# A helical minibinder on a bacterial DUF695 protein

The surface covered by the binder, on a bacterial DUF695 domain-containing protein, took in the target's amino terminus, a patch of aromatic and aliphatic side chains, and several acidic loops. A 72-residue minibinder lay across it, using its second and third helices and the loop between them.

The target sequence: MSYDLMAFEISKAPKDKKEFMEWYDKQLEWEEEQDYDDISVSSEKLQAFYEEIIKTFPPMVGEGTPTGEELENNPELEDYLADYCIGCDVIYIAFSWSKENEAYNLMKELCEKYQVGFFDVSGDGEVFYWYQKEN

The starting binder: SREEAEKALFRLIEIAEKVNSPALADLVYQFKVYILLVYRKPVSKELKKKYIKYLAKFYREMREERERRERQ

Predicted starting complex, target first:
């Protein structure tokens, strides 16, 4: 199975845990009128987050994907590939379990840096909203 | 063909949902990775939605089971 984590646009998500889980369940219906493979539909913060995380965890398909030759020459790259499902307000990411610790640590670091939410899908279900510099 | 591989994976996910087995969840993931790397294209929207919904439900059930045990 994949190791799943999710980044989300904080301004779109409920702060209450029960309401957050209901909102999350609606996101998983994947009802947007797009193919969930185009980062340009996401918020500016999610786009910035995505552009940085793919430098360490390249997408399995599309722009930024290692070539067949690169994978052949360095098979370890396959363990860093991640499958990105890109919505307007969420990015749901499927990682290899072999990179669980690296994925978690980088997700947590980058989600805080870019001020996007972090939901620990495969773990205890913890949700991180971070503080936002609004005041 | 790619179409046949995607149909096979979709059927595998349907089975995996009913059995709820970590071994089947791993097989589903490995088959999806194989399809993506061999064909170098995104899978269909339908299959993408099916996979993610399956995995998210799997992890939700694991969290709920953990919570039940902690209440006991």
């Amino acid at each position: 199975m994949s190791y799943d984590l999710m980044a989300f646009e904080i301004s779109k998500a409920p702060k209450d845990k029960k309401e957050f889980m209901e909102w999350y369940d609606k996101q998983l219906e994947w009802e947007e009128e797009q193919d969930y493979d185009d980062i340009s539909v996401s918020s500016e913060k999610l786009q910035a987050f995505y552009e940085e995380i793919i430098k360490t965890f390249p997408p399995m398909v599309g722009e930024g994907t290692p070539t067949g030759e690169e994978l052949e020459n360095n098979p370890e790259l396959e363990d860093y590939l991640a499958d990105y499902c890109i919505g307007c307000d969420v990015i749901y990411i499927a990682f290899s379990w072999s990179k669980e610790n690296e994925a978690y640590n980088l997700m947590k670091e980058l989600c805080e840096k870019y001020q996007v939410g972090f939901f620990d899908v495969s773990g205890d279900g913890e949700v991180f909203y971070w503080y936002q510099k609004e005041n | 063909s790619r179409e046949e591989a995607e149909k096979a994976l979709f059927r595998l996910i349907e089975i995996a949902e009913k059995v709820n087995s970590p071994a089947l969840a791993d097989l589903v993931y490995q088959f999806k990775v194989y399809i993506l790397l061999v064909y170098r294209k995104p899978v269909s929207k339908e299959l993408k939605k099916k996979y993610i919904k399956y995995l998210a439900k799997f992890y939700r059930e694991m969290r709920e089971e953990r919570e039940r045990r902690e209440r006991q």

Every structure and effect here was computed from a predicted interface, and none was measured. Each mutant carried replacements in the binder and was compared with the working design, the best one up to that point.

## 1. Arg40Lys + Lys48Glu

With Arg40Lys + Lys48Glu introduced, predicted affinity fell. Lys40 lacked arginine's hydrogen bond to the backbone of target Pro66. In the third helix, Glu48 lost a bond to the target's Tyr36 backbone and brought negative charge near its Asp83. Either change could have hurt.

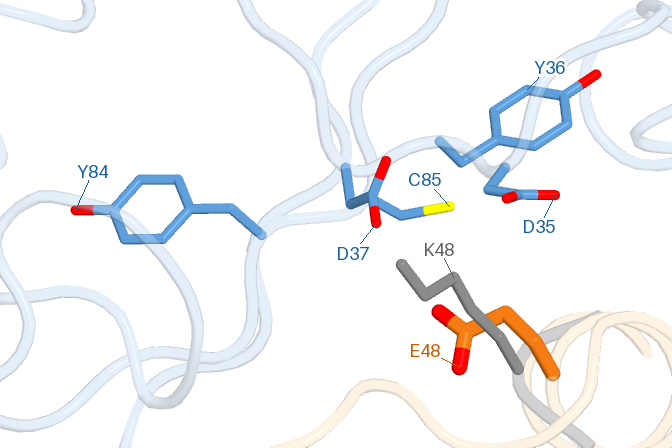
Lys48Glu is shown with the old side chain gray, the new one orange, and target residues, including Tyr36 and Cys85, blue. The close-ups each come from a single predicted structure, whose polar contacts are dashed; some don't hold up in repeat predictions, and the text doesn't count them.

## 2. Ile35Leu + Leu36Val + Leu37Arg

Ile35Leu + Leu36Val + Leu37Arg, in the second helix, was predicted to be a wash and was not kept. Binder position 35 had no stable contact either way, and Val36 no longer reached target Val61. Arg37 gave up target Leu81 but formed a salt bridge with target Glu78, perhaps balancing the losses.

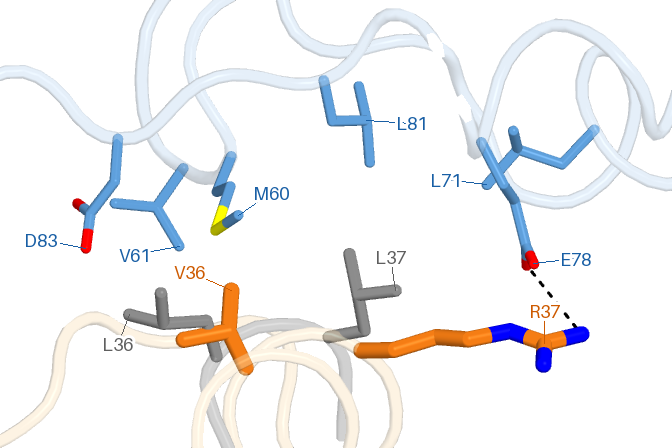
Leu37Arg and Leu36Val appear beside target Met60, Val61, Glu78 and Leu81.

## 3. Lys53Arg + Tyr59Phe + Arg66Tyr

Modelled binding after Lys53Arg + Tyr59Phe + Arg66Tyr was worse than the working design's. The third helix lost salt bridges from position 53 to target Glu29 and from 66 to target Asp124. Phe59 retained much of its packing but, lacking a hydroxyl, dropped the hydrogen bonds to target Ser2, Trp97 and Ser122.

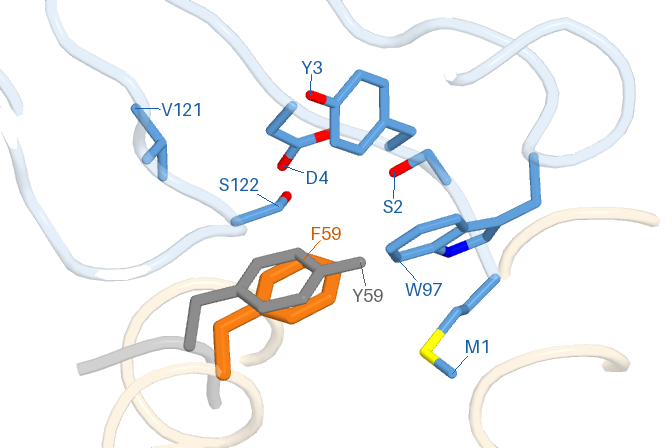
Tyr59Phe is drawn among target Ser2, Trp97 and Ser122.

## 4. Lys32Arg + Arg66Thr

With Lys32Arg + Arg66Thr in place, computed affinity dropped. Arg32 preserved the salt bridge to target Asp83, whereas the short, neutral Thr66 lost the one to target Asp124, making it the likelier cause.

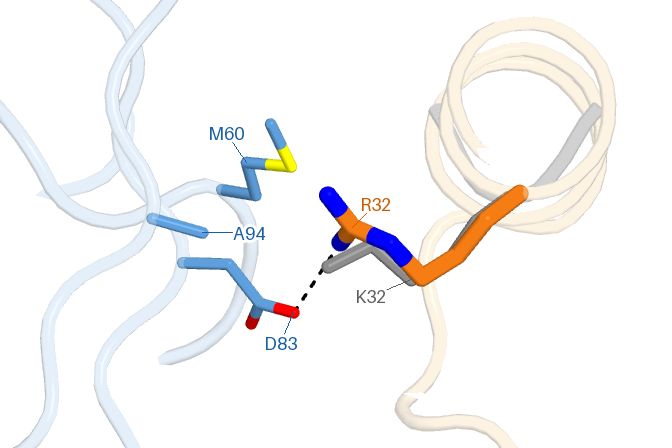
Lys32Arg appears with target Met60, Asp83 and Ala94.

## 5. Lys48Arg + Tyr59Phe

Lys48Arg + Tyr59Phe was a predicted setback. Arg48 added a salt bridge to target Asp83 and a hydrogen bond to the target's Tyr84 backbone. Phe59 again lost tyrosine's hydrogen bonds, which may have outweighed those gains.

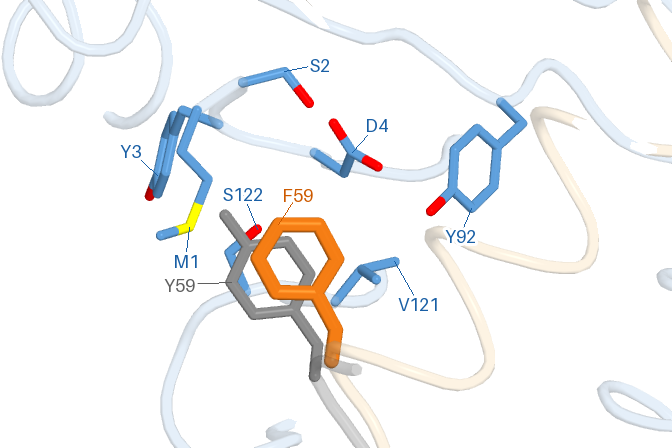
Tyr59Phe is shown near target Asp4, Val121 and Ser122.

## 6. Leu37Ile + Tyr59Lys

After Leu37Ile + Tyr59Lys, expected binding was weaker than the working design's. Lys59 still bonded to the backbone of target Ser2 but let go of target Trp97, Val121 and Ser122, suggesting that a flexible chain could not stand in for the ring. Ile37 also lost target Leu81.

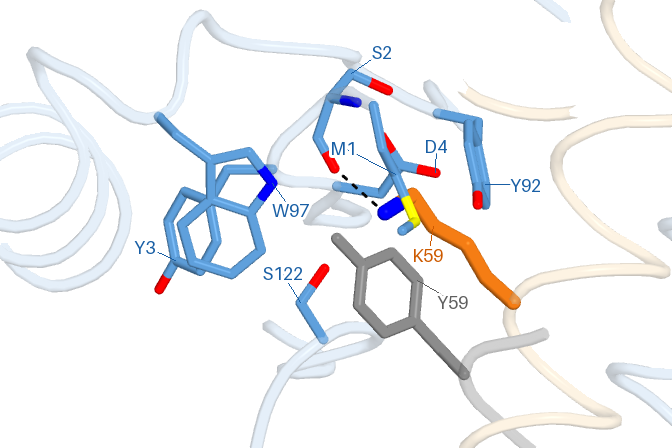
Tyr59Lys appears with target Ser2, Asp4 and Trp97.

## 7. Tyr29Leu + Arg60Tyr

Once Tyr29Leu + Arg60Tyr went in, predicted affinity declined. The smaller Leu29 stayed against target Met1 and Ser2 but lost target Met60, while Tyr60 gave up a salt bridge to target Asp25. The costs of lost packing and lost charge could not be separated.

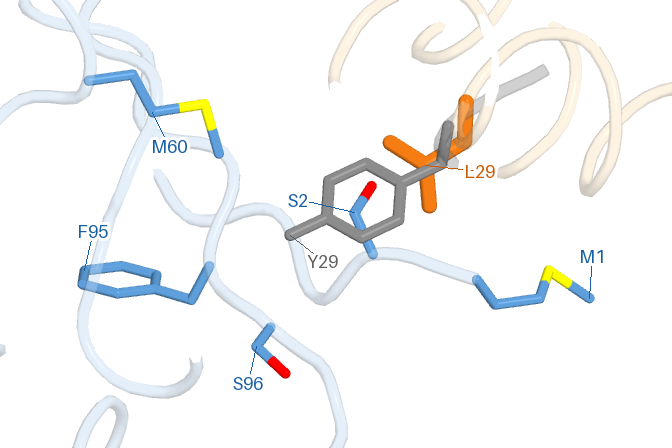
Tyr29Leu is drawn beside target Met1, Ser2 and Met60.

## 8. Asp26Asn + Ala56Leu

Asp26Asn + Ala56Leu was predicted to be an improvement and became the working design. Asn26 kept the hydrogen bond to the backbone of target Met1. Where alanine had rested on target Leu28, Leu56 only grazed that residue and its neighbours. Contacts elsewhere came and went, leaving the gain without a clear explanation.

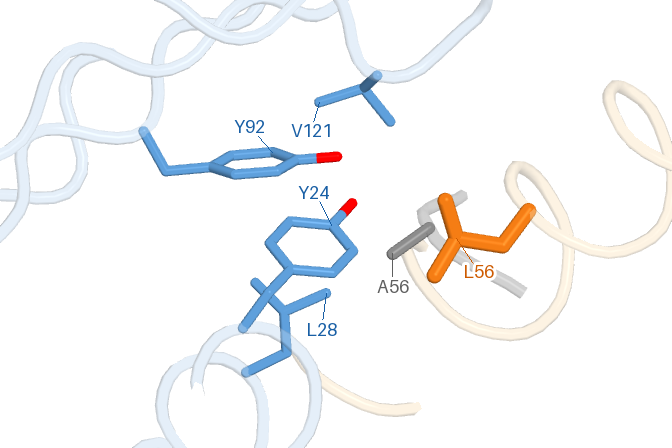
Ala56Leu is shown among target Tyr24, Leu28, Tyr92 and Val121.

## 9. Asn26Asp + Tyr59Phe

Computed binding after Asn26Asp + Tyr59Phe fell short of the new working design's. Asp26 held the same bond to target Met1, but Phe59 lost hydrogen bonds to the target backbone at Ser2 and Asp4. Suspicion again fell on the missing hydroxyl.

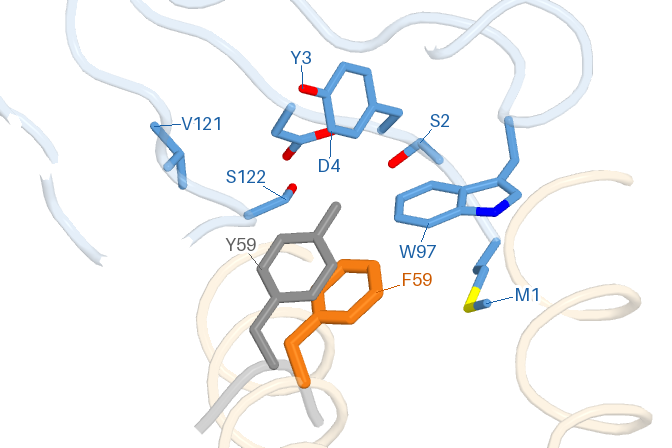
Tyr59Phe appears beside target Ser2, Asp4 and Trp97.

## 10. Lys48Met + Ile52Val + Tyr59Phe

With Lys48Met + Ile52Val + Tyr59Phe introduced, predicted affinity fell sharply. Binder Lys48 and Ile52 had together covered target Trp30, Cys85 and Tyr92, while Tyr59 held the target's amino-terminal segment. The mutant could not be placed reliably, so its contacts offered no explanation.

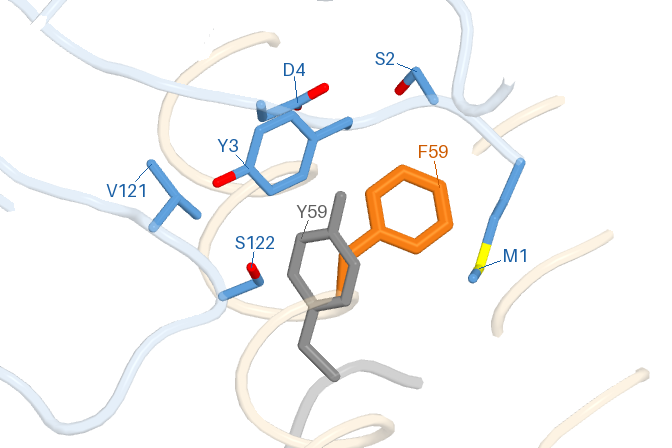
Tyr59Phe, laid onto the earlier design's pose, is shown with target Ser2, Asp4 and Ser122.

## 11. Val19Thr + Ile52Leu + Leu55Lys

Val19Thr + Ile52Leu + Leu55Lys was modelled as a large setback. Binder position 19 made no lasting contact, and Leu52 exchanged target Tyr92 for Cys85. Leu55 had lain against target Met1 and Asp4, and lysine there gained a salt bridge to that aspartate and a hydrogen bond to target Ser2. Stripping water from the new charge may have cost more than those bonds returned.

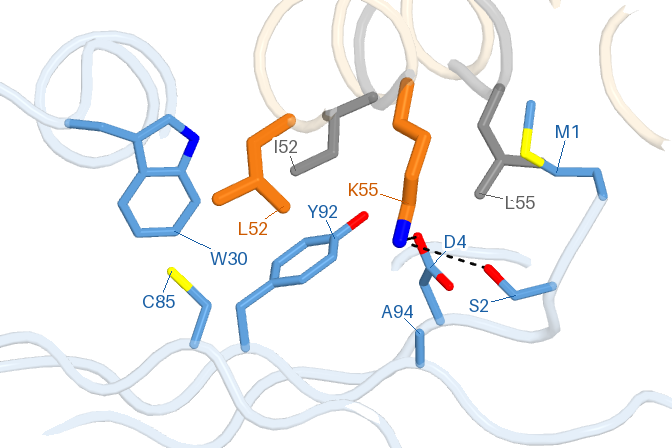
Leu55Lys and Ile52Leu appear with target Asp4, Trp30, Cys85 and Tyr92.

## 12. Leu36Pro + Leu37Val + Arg63Thr

Expected binding after Leu36Pro + Leu37Val + Arg63Thr was far worse than the working design's. The leucines had covered the patch around target Met60, and Arg63 had bonded to the target's Gly123 backbone. No dependable arrangement emerged, although proline could plausibly have disrupted the second helix.

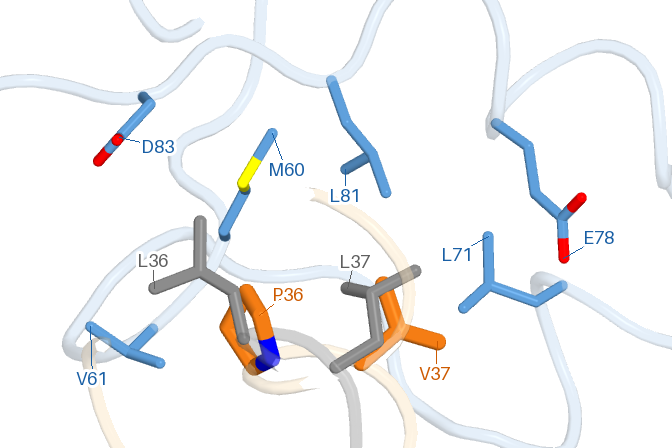
Leu36Pro and Leu37Val are drawn with target Met60, Val61 and Leu81.

## 13. Lys48Met + Leu56Ala

With Lys48Met + Leu56Ala introduced, computed affinity rose, and both replacements were carried forward. Met48 kept lysine's packing against target Trp30 and Cys85 and added target Tyr36, which the binder's Pro42 and Val43 now also engaged. An uncharged, flexible side chain probably suited this aromatic patch, though the restored Ala56, resting on target Tyr24, may have contributed.

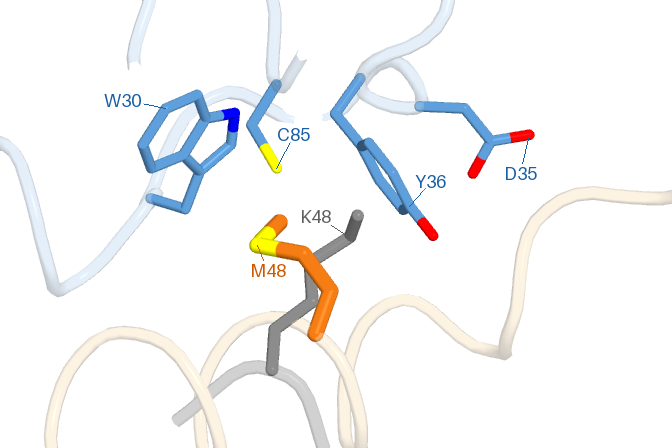
Lys48Met is shown among target Trp30, Tyr36 and Cys85.

## 14. Asn26Tyr + Tyr29Leu

Asn26Tyr + Tyr29Leu came out as a predicted step backward. Tyr26 leaned on target Met1, but binder Ala25 lost both its packing and its backbone hydrogen bond there, and Leu29 lost target Ser2. The pair apparently disturbed the fit around the amino terminus.

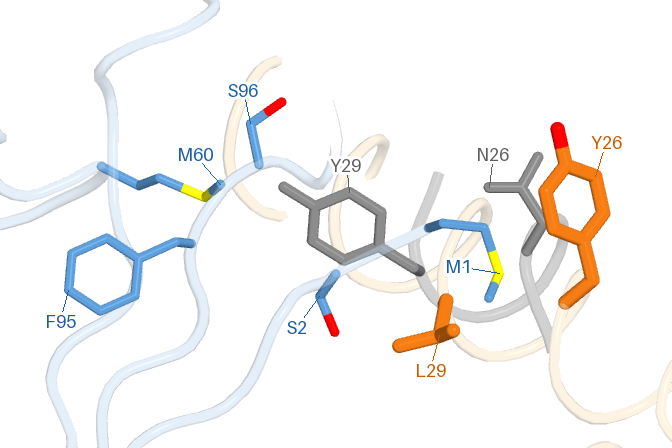
Tyr29Leu and Asn26Tyr appear near target Met1 and Ser2.

## 15. Asn26Asp + Ile52Val + Leu55Met

Modelled binding after Asn26Asp + Ile52Val + Leu55Met was better than the working design's, and all three were kept. Asp26 bonded to the backbone of target Met1, which asparagine had by then only brushed. Val52 retained target Leu28 and Tyr92 while releasing Cys85, and Met55 shifted its packing from target Asp4 to Met1. A closer fit at the terminus was a plausible reason, but no replacement was tested alone.

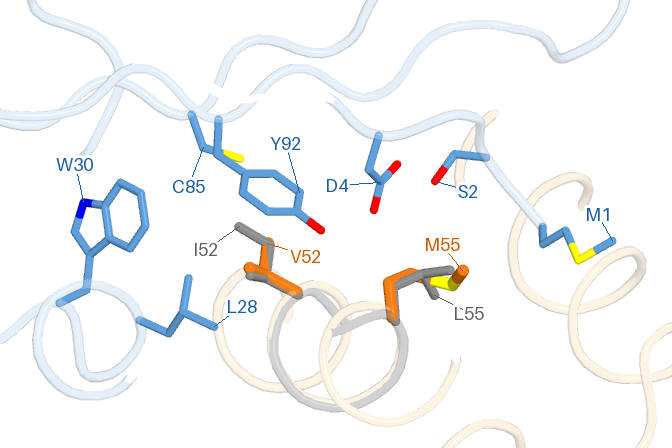
Ile52Val and Leu55Met are drawn with target Met1, Leu28 and Tyr92.

## 16. Ser44Trp + Val52Lys

With Ser44Trp + Val52Lys in place, predicted affinity plunged. Ser44 had skimmed target Tyr36, and Val52 had sat against target Leu28 and Tyr92. Without a trustworthy complex, a charge on that nonpolar patch and added bulk in the binder's loop both remained possible causes.

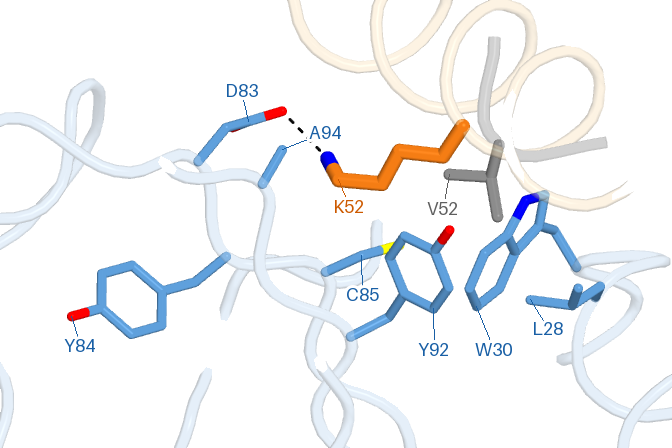
Val52Lys is shown with target Leu28, Trp30 and Tyr92.

## 17. Pro22Phe + Lys45Arg + Met48Trp

Pro22Phe + Lys45Arg + Met48Trp was computed to be a major setback. Phe22 gained packing on target Met1 and Trp48 on target Tyr92. Arg45 kept lysine's hydrogen bonds but stopped packing against target Trp30 and Tyr36. Binder Ala25 and Tyr51 also lost bonds to the target's terminus, hinting that the larger side chains had displaced the binder.

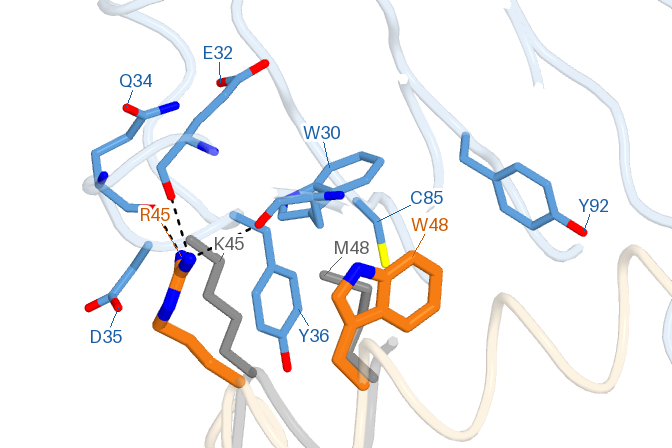
Lys45Arg and Met48Trp appear among target Trp30, Tyr36 and Tyr92.

## 18. Val33Ile + Arg40Glu + Arg66Gln

After Val33Ile + Arg40Glu + Arg66Gln, predicted binding was poorer than the working design's. Ile33 still touched target Met60, but Glu40 and Gln66 lost hydrogen bonds to the target backbone at Pro66 and Gly123, respectively. Making the binder more negative probably also counted against it on this acidic surface.

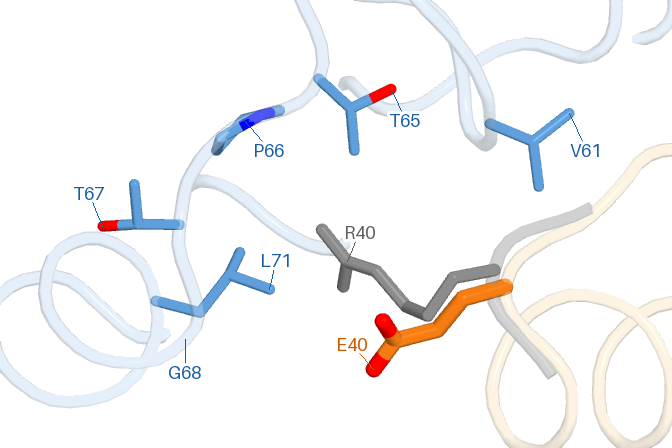
Arg40Glu is drawn near target Val61 and Pro66.

## 19. Lys45Trp + Met55Arg

With Lys45Trp + Met55Arg introduced, expected affinity fell steeply. Lys45 had donated hydrogen bonds to the target backbone at Trp30, Glu32 and Gln34, and tryptophan offered only packing in exchange. Arg55 left target Met1 to bond with target Ser2 and Asp4. As in mutant 11, a new salt bridge from position 55 accompanied a much poorer result.

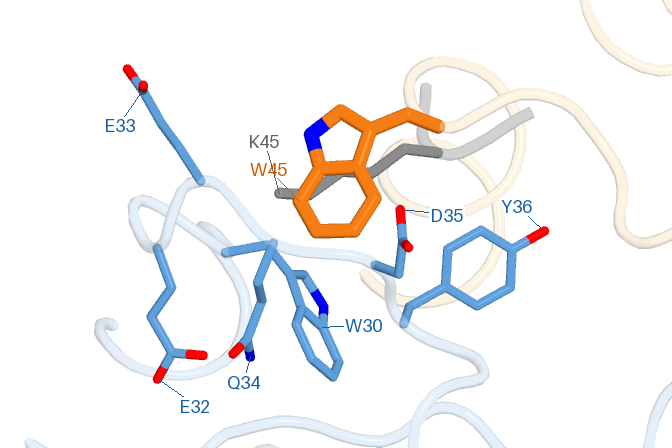
Lys45Trp is shown beside target Trp30, Glu32, Gln34 and Tyr36.

## The best design and what the predictions favored

The best design overall was mutant 15: SREEAEKALFRLIEIAEKVNSPALADLVYQFKVYILLVYRKPVSKELMKKYVKYMAKFYREMREERERRERQ

It was predicted to bind far better than the starting binder, through a confidently modelled interface. Because positions 26 and 56 had returned to their original residues, the net change was Lys48Met + Ile52Val + Leu55Met, all along one face of the third helix.

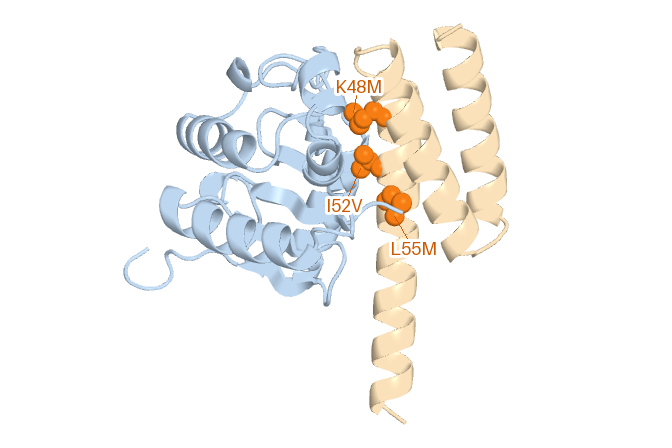
The whole final complex is shown with the target pale blue, the binder pale orange, and side chains that differ from the start as orange spheres.

The predictions favored moderately sized, nonpolar side chains on that face: methionine at 48 against target Trp30, Tyr36 and Cys85, valine at 52 against target Leu28 and Tyr92, and methionine at 55 against target Met1. On either side, they favored residues that both packed and made hydrogen bonds. Binder Lys45 held the backbone of the loop following target Trp30, and binder Tyr59 linked target Ser2, Trp97 and Ser122. Every mutant lacking that tyrosine fared worse.

In the second helix, the favored design kept Ala25, Asp26 and Tyr29 around the target's amino terminus, and the aliphatic Val33 and Leu36 over target Met60. Positive side chains at binder positions 32, 40, 53, 63 and 66 met the target's carboxylates and backbone.

Since replacements always came in groups, the warnings remained inferences. The predictions leaned against charge at binder positions 52 and 55, acids at 40 and 48, tryptophan at 44, 45 and 48, proline at 36, and the loss of Tyr29 or Arg66. They favored a snug nonpolar center, flanked by hydrogen bonds, with positive charge around it.